# How an antibody Fv meets an actinomycete RecA/RadA recombinase

The target is a RecA/RadA recombinase from Actinomycetes, possibly one domain of it, and the binder is an antibody Fv with a heavy chain (VH) and a light chain (VL).

Target sequence: MATNEVFRDADHLTLPVAEGVKSGAPVTVGSLVGVAITDRADDGTATVRLKGASLLPVTGGGITQVGTPVYITSAGALNITATDNTLFGYALATKSSGSAEIPVRIAQV

Starting VH and VL: VH: QVQLQQSGAELVKPGASVKLSCKASGYTSIVSAMNWVRQRPEQGLEWIGWIISFIGLIQYNEKFKGKATLTTDTSSSTAYMQLSRLTSEDSAVYFCARYEFATPSSYWGQGTLVTVSA VL: DIVMTQSPATLSVTPGDRVSLSCRASQSLEEFLHWYQQKSHESPRLLIKYATSLQSGIPSRFSGSGSGSDFTLSINSVEPEDVGVYYCQNVYQGTKTFGAGTKLELK

Residues are numbered sequentially along each chain shown, so antibody numbers may differ from standard schemes. Structures and outcomes alike are computed: a model predicts each complex, and each change is judged by comparing its predicted interface with that of the best design so far. Whether any of these designs really binds is unknown.

The site on the target is mostly small and greasy. Strands supply G24, A25, P26, A53, S54, L55, L56, P57, V58, A77, A100, E101 and P103, while loops add K22, S23, T59, V66, L92, A93, T94, K95, S96 and S99. E101 is the only acidic residue among them.

In the starting model, VH covers one side. W50 packs against target L55, I52 and I55 against P103, and L57 against A53 and S54, while F101 reaches L55, A93, I102 and P103. VL covers the other side. Its F32 sits on P57, S99 and A100, its E31 hydrogen-bonds to S99, and its Y50 and third loop gather around E101.

## VH T103S, VL E31Y and VL G94R

Q: This round makes three changes: T103S in the third VH loop, E31Y in the first VL loop and G94R in the third VL loop. How does the combination fare?

A: It ranks far lower, so the starting design remains the best design so far. Before the changes, VH T103 only grazes target S96. VL E31 hydrogen-bonds to S99 and packs against it, and the backbone of VL G94 hydrogen-bonds to L55 and E101. The model finds no placement for the variant that it trusts, so the new contacts cannot be read. Putting a large, charged side chain where glycine has none may be part of the trouble, but the three changes cannot be separated here.

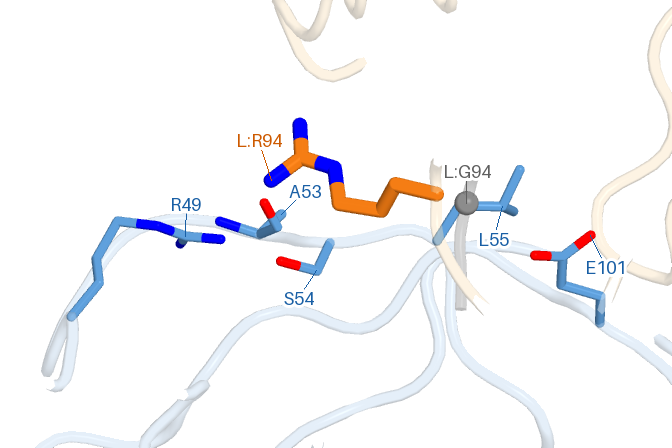
VL G94R laid onto the earlier design's pose, with the old side chain in gray, the new one in orange and target residues R49, A53, S54, L55 and E101 in blue. Dashes in these pictures mark polar contacts in a single prediction; a bond that most other predictions lack is treated as absent in the text.

## VL E31I

Q: VL E31, in the first light-chain loop, becomes isoleucine. What happens when an acid gives way to a greasy side chain?

A: The variant is predicted to bind far more weakly, and the change is dropped. E31 both hydrogen-bonds to target S99 and packs on it. Isoleucine cannot make a side-chain hydrogen bond, which probably contributes to the loss. The model is unsure where the variant docks, so no replacement contact can be described.

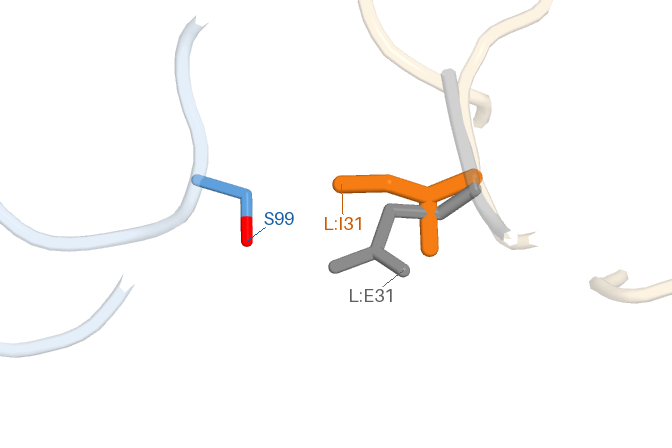
VL E31I beside target residue S99.

## VL Q93T

Q: VL Q93, in the third light-chain loop, is shortened to threonine. Does the smaller polar residue serve as well?

A: No, it ranks lower, and the best design so far is unchanged. Q93 packs on target G24, A25 and P57, and its backbone hydrogen-bonds to E101. T93 still touches G24 and P57 but loses A25 and the E101 bond. Elsewhere, VH V31 gains A93, while backbone hydrogen bonds from VH A102 to S96 and from VL G94 to L55 disappear. Threonine's shorter side chain probably covers less of the surface.

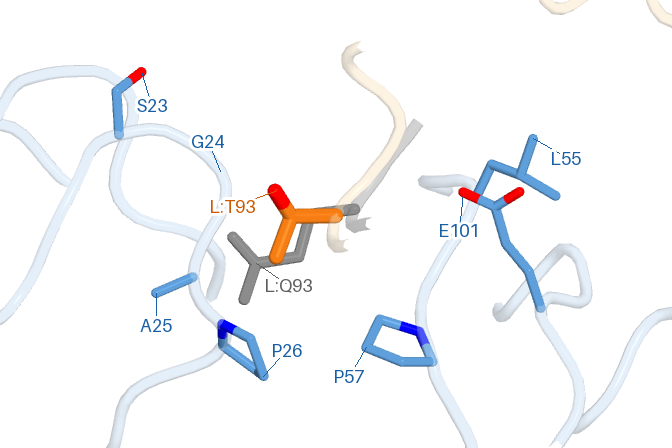
VL Q93T with target residues S23, G24, A25, P26, L55, P57 and E101.

## VL E30R

Q: VL E30, next to E31 in the first light-chain loop, becomes arginine. What does reversing the charge and lengthening the side chain do?

A: The variant is predicted to bind more tightly and becomes the best design so far. E30 has no lasting contact with the target, whereas R30 lightly touches P57, T59 and A77. The longer side chain may simply reach a surface that glutamate misses, though such faint contacts are only a partial explanation.

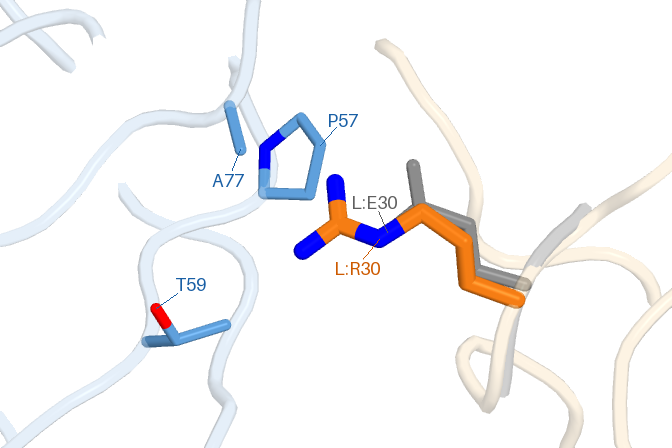
VL E30R with target residues P57, T59 and A77.

## VL K96H

Q: VL K96, in the third light-chain loop, becomes histidine. How does this swap of a flexible, charged chain for a ring turn out?

A: It ranks higher, and H96 is carried forward alongside R30. K96 forms a salt bridge with target E101. H96 keeps the same partner in a different way, hydrogen-bonding to E101 and packing against it. A compact ring that can do both may suit this spot better than a long, flexible lysine, even at the cost of the modelled salt bridge.

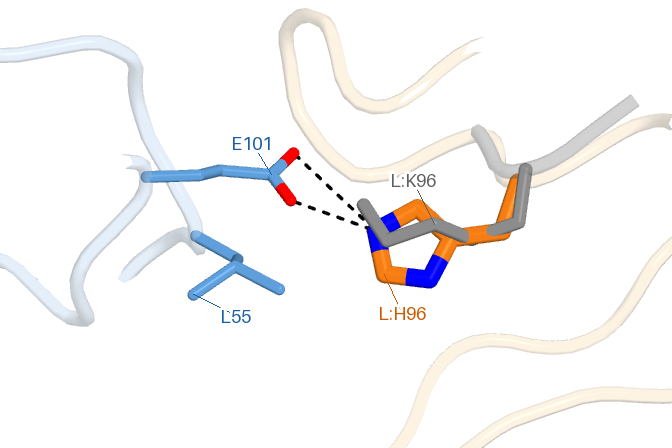
VL K96H with target residues L55 and E101.

## VL G94K

Q: VL G94, in the third light-chain loop, becomes lysine. Can this position carry a long, positively charged side chain?

A: Apparently not: the prediction is far weaker binding, and glycine stays. In the best design so far, the backbone of G94 hydrogen-bonds to target E101. With lysine the model commits to no docked arrangement, so the fate of that bond is unknown. The likeliest reason is size, since glycine brings no side chain to a position close to the target. Lysine's opposite charge to E101 is evidently not enough to compensate.

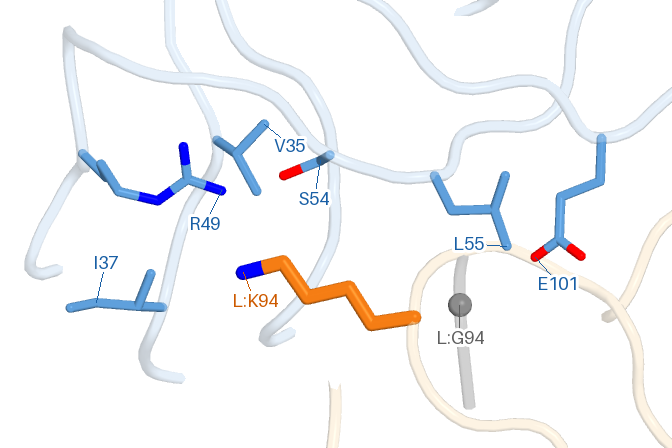
VL G94K laid onto the earlier design's pose, with target residues V35, I37, R49, S54, L55 and E101.

## VH S106E, VL S53T and VL G94K

Q: Lysine at VL 94 now comes with two companions, S106E in the third VH loop and S53T in the second VL loop. What is the result?

A: This trio also ranks far lower, and none of it is kept. Neither VH S106 nor VL S53 has a steady contact with the target beforehand, while the backbone of VL G94 again holds E101. The predicted placement is too uncertain to interpret. Since G94K alone already brings a large loss, it may well account for this one, but the effects of the other two changes remain unknown.

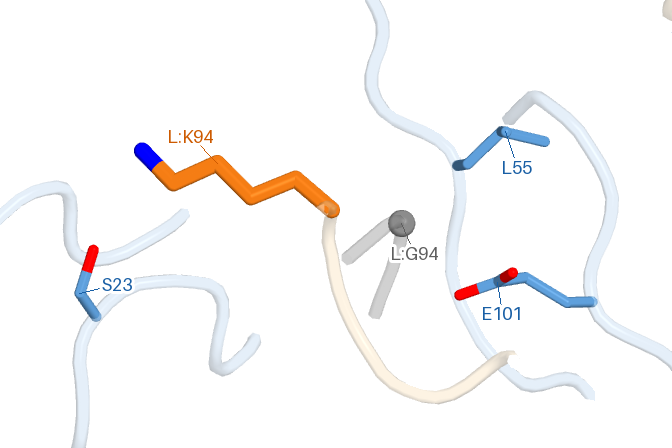
VL G94K in the triple variant, with target residues S23, L55 and E101.

## VH F54Y

Q: VH F54, in the second heavy-chain loop, gains a hydroxyl group by becoming tyrosine. Does it matter?

A: Hardly: the variant ranks level with the best design so far, which therefore stays as it is. Neither F54 nor Y54 makes a steady contact with the target. A small change in polarity at a position that does not touch the partner would be expected to have little effect.

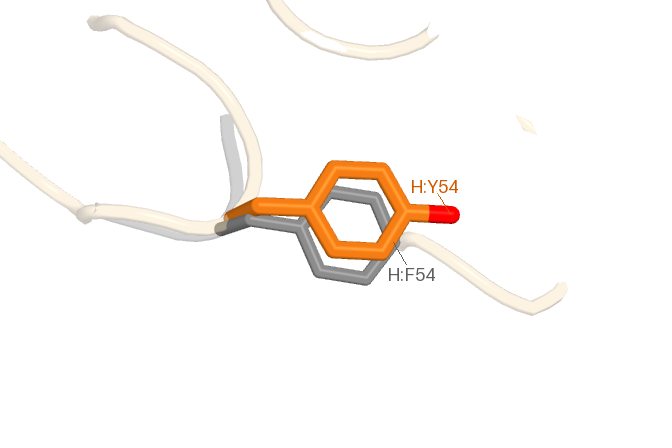
VH F54Y, with no target residue close enough to be drawn.

## VL E31R

Q: VL E31 is tested again, this time as arginine. Does a long, positively charged side chain work here?

A: It ranks lower, and glutamate is retained. E31 hydrogen-bonds to target S99 and packs on it, but R31 settles into no steady contact at all. VL Y50 also loses its packing on S99. The missing hydrogen bond is a reasonable explanation, and it fits the isoleucine result too. Arginine helps at VL 30, yet it does not help one position along.

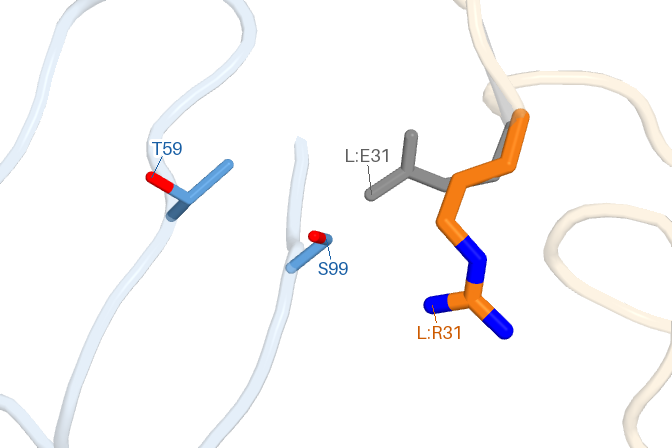
VL E31R with target residues T59 and S99.

## VH F101L, VL Q27N and VL Y50F

Q: Three changes arrive together: F101L in the third VH loop, Q27N in the first VL loop and Y50F in the second VL loop. Do they improve the interface?

A: The combination is predicted to bind more weakly, so it is set aside. VH F101 packs on target L55, A93, I102 and P103, but L101 keeps only P103. VL Y50 loses its side-chain hydrogen bond to the backbone of E101, as phenylalanine has no hydroxyl, though F50 still packs on S99 and A100. VL N27 packs more firmly on K22 than Q27 does. Elsewhere, VH V31 gains A93, VL F32 gains T59 and VL Q93 gains A25 but loses its backbone bond to E101. The losses seem to outweigh the gains, with no way to say which change costs most.

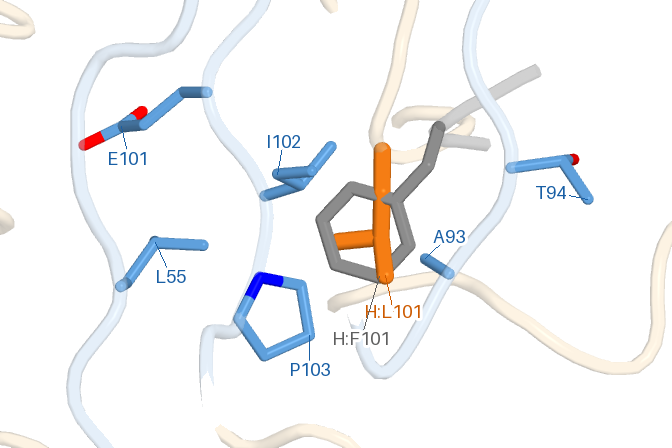
VH F101L with target residues L55, A93, T94, E101, I102 and P103.

## VH V31Q, VH A102S and VL Y92F

Q: This round joins V31Q in the first VH loop, A102S in the third VH loop and Y92F in the third VL loop. What do they do together?

A: Together they rank higher, and all three enter the best design so far. VH V31 only brushes target L92, whereas Q31 packs on A93 and hydrogen-bonds to T94, including its backbone. VH A102 gives up a backbone hydrogen bond to S96, and S102 packs on T94 instead. VL F92 rests on P57 just as Y92 does, and VL F32 gains T59. The polar side chain of Q31 offers a plausible reason for the gain, but the changes are not tested apart.

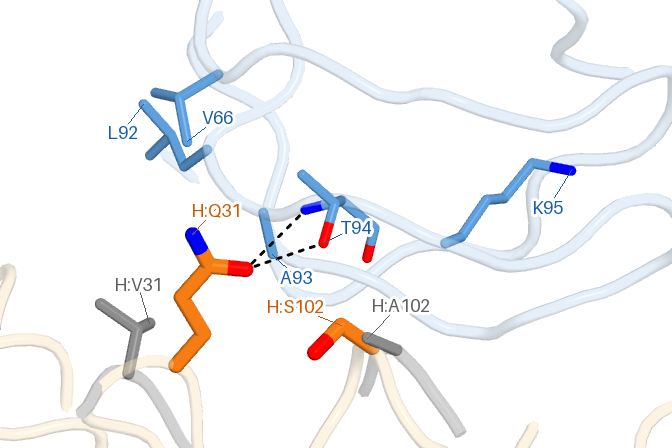
VH A102S and VH V31Q with target residues V66, L92, A93, T94 and K95.

## VL V91T

Q: VL V91, in the third light-chain loop, becomes threonine, which is similar in size but more polar. Is the exchange harmless?

A: Far from it: the variant ranks far lower, and valine stays. The residue's own contact hardly changes, as both V91 and T91 just graze target E101. The differences lie elsewhere. VH S102 loses T94, VL F32 loses T59, and VL Y50 loses its hydrogen bond to the backbone of E101. Added polarity may disturb the surroundings of V91, but the contacts do not show how.

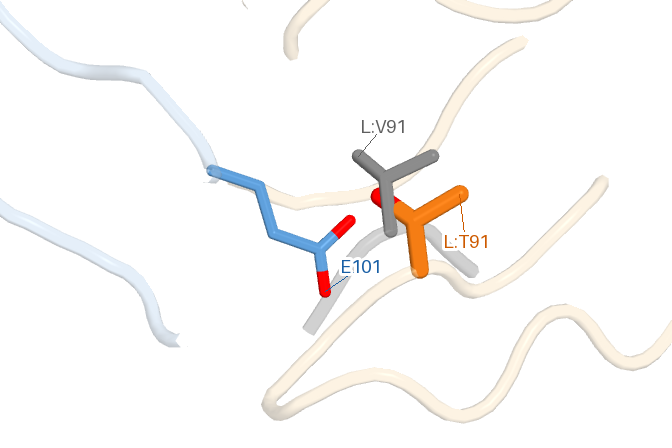
VL V91T with target residue E101.

## VH I55T, VL Y50M and VL F92L

Q: Three contact residues change at once: I55T in the second VH loop, Y50M in the second VL loop and F92L in the third VL loop. Does the interface hold?

A: The prediction is far weaker binding, and the best design so far keeps all three original residues. VH I55 packs on target L92 and P103. VL Y50 packs on S99 and A100 and hydrogen-bonds to the backbone of E101, while VL F92 packs on P57. No reliable arrangement emerges for the variant. Two aromatic rings and a greasy side chain are lost together, which may weaken the packing, but the blame cannot be divided.

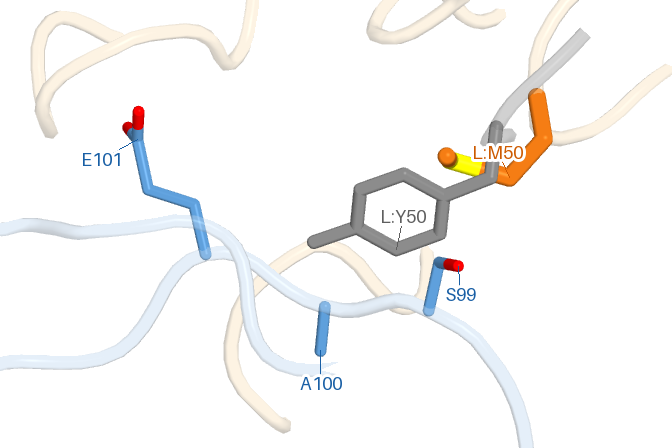
VL Y50M with target residues S99, A100 and E101.

## VL F32T

Q: VL F32, in the first light-chain loop, shrinks to threonine. How much depends on the ring?

A: A great deal, it seems: the variant ranks far lower and is rejected. F32 packs on target P57, T59, S99 and A100, but T32 retains only P57. The whole pose shifts. VH Y99 picks up packing and a hydrogen bond with E101, while VH S102 loses T94, VL E31 loses its packing on S99 and VL F92 loses P57. Threonine is probably too small to replace the broad greasy contact.

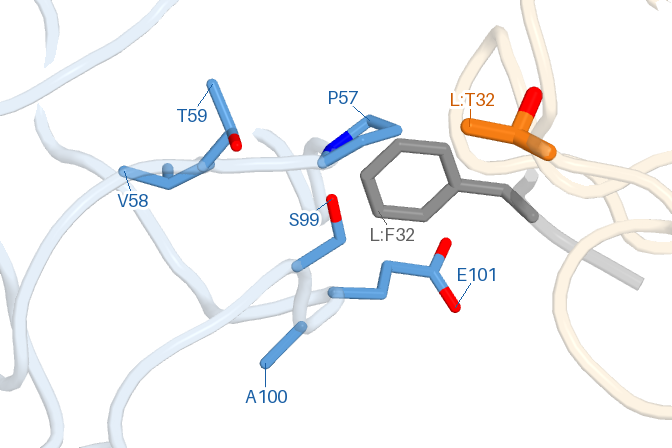
VL F32T with target residues P57, V58, T59, S99, A100 and E101.

## VH F101W

Q: VH F101, in the third heavy-chain loop, grows into tryptophan. Does a larger ring bring an advantage?

A: The variant is predicted to bind more weakly, and phenylalanine remains. Yet the contact list grows: W101 keeps target L55, A93 and P103, adds I102 and hydrogen-bonds to the backbone of E101. The contacts therefore do not explain the drop. Tryptophan's extra bulk may carry a cost that they fail to show.

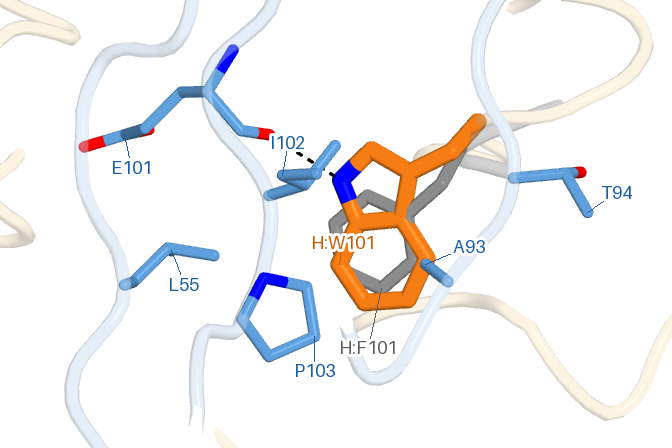
VH F101W with target residues L55, A93, T94, E101, I102 and P103.

## VL F32Y

Q: VL F32 now becomes tyrosine, which keeps the ring and adds a hydroxyl. Is that close enough?

A: It is not: this variant also ranks far lower, and F32 is kept. The original ring packs on target P57, T59, S99 and A100. The model gives no dependable placement for Y32, so its contacts stay unknown. The added polar group may be poorly tolerated here, which would mean that having a ring is not sufficient.

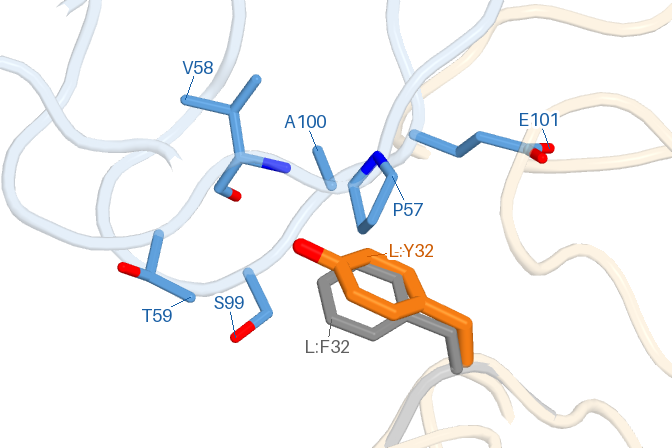
VL F32Y laid onto the earlier design's pose, with target residues P57, V58, T59, S99, A100 and E101.

## VH F101T

Q: VH F101 becomes threonine, exchanging a large ring for a small polar side chain. What follows?

A: The variant ranks about the same, so the best design so far is not replaced. F101 packs on target L55, A93 and P103. T101 instead packs on K95, A100 and I102, hydrogen-bonds through its side chain to the backbone of T94, and forms a backbone-to-backbone bond with S96. VH P104 also gains S96. New polar contacts appear to make up for the lost greasy ones.

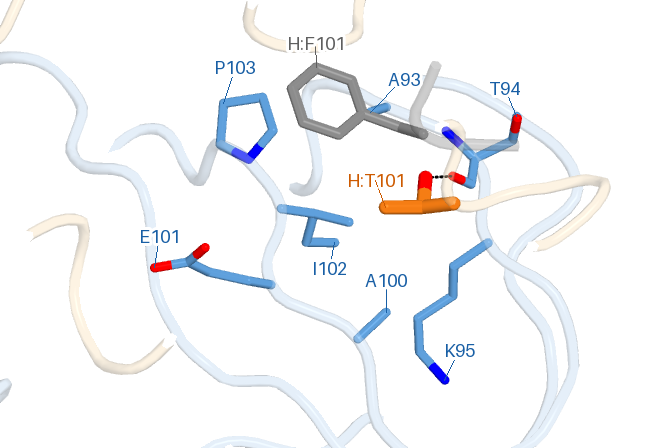
VH F101T with target residues A93, T94, K95, A100, E101, I102 and P103.

## The overall best design

The overall best is the design carrying VL E30R, VL K96H, VH V31Q, VH A102S and VL Y92F. It is predicted to bind far more tightly than the starting design, and the model is confident of its interface.

Final VH and VL: VH: QVQLQQSGAELVKPGASVKLSCKASGYTSIQSAMNWVRQRPEQGLEWIGWIISFIGLIQYNEKFKGKATLTTDTSSSTAYMQLSRLTSEDSAVYFCARYEFSTPSSYWGQGTLVTVSA VL: DIVMTQSPATLSVTPGDRVSLSCRASQSLREFLHWYQQKSHESPRLLIKYATSLQSGIPSRFSGSGSGSDFTLSINSVEPEDVGVYYCQNVFQGTHTFGAGTKLELK

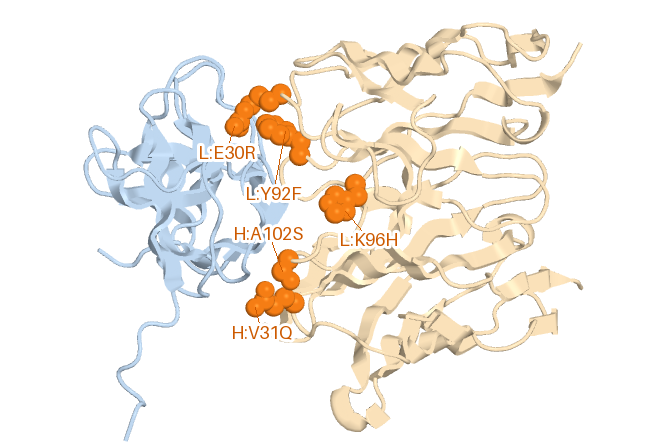
The whole final complex, with the target in pale blue, the binder in pale orange and the side chains that differ from the start as orange spheres.

## What this target wants from a binder

The predictions favor a greasy, aromatic core on the light chain. VL F32 is the clearest case, as both a small polar residue and tyrosine rank far lower there. Next to it, VL 31 favors glutamate, which hydrogen-bonds to target S99; isoleucine and arginine each lose ground alone. VL 30 favors arginine over glutamate.

Around target E101, the predictions favor histidine at VL 96 and glycine at VL 94, where every lysine or arginine variant falls far behind. Glutamine is preferred to threonine at VL 93, and valine to threonine at VL 91. Tyrosine at VL 50 looks useful for its bond to the backbone of E101, but its replacements were tested only in company.

On the heavy chain, W50, I52, I55 and L57 supply greasy packing, though only I55 was changed, and never alone. Glutamine at VH 31 comes with new contacts to A93 and T94, but its gain is shared with VH S102 and VL F92. VH 101 is more forgiving: threonine matches phenylalanine, while tryptophan ranks lower despite its added contacts.

What to avoid, on these predictions, is bulk at VL 94, polarity at VL 32 and the loss of the acid at VL 31. A longer contact list is no guarantee of a better design.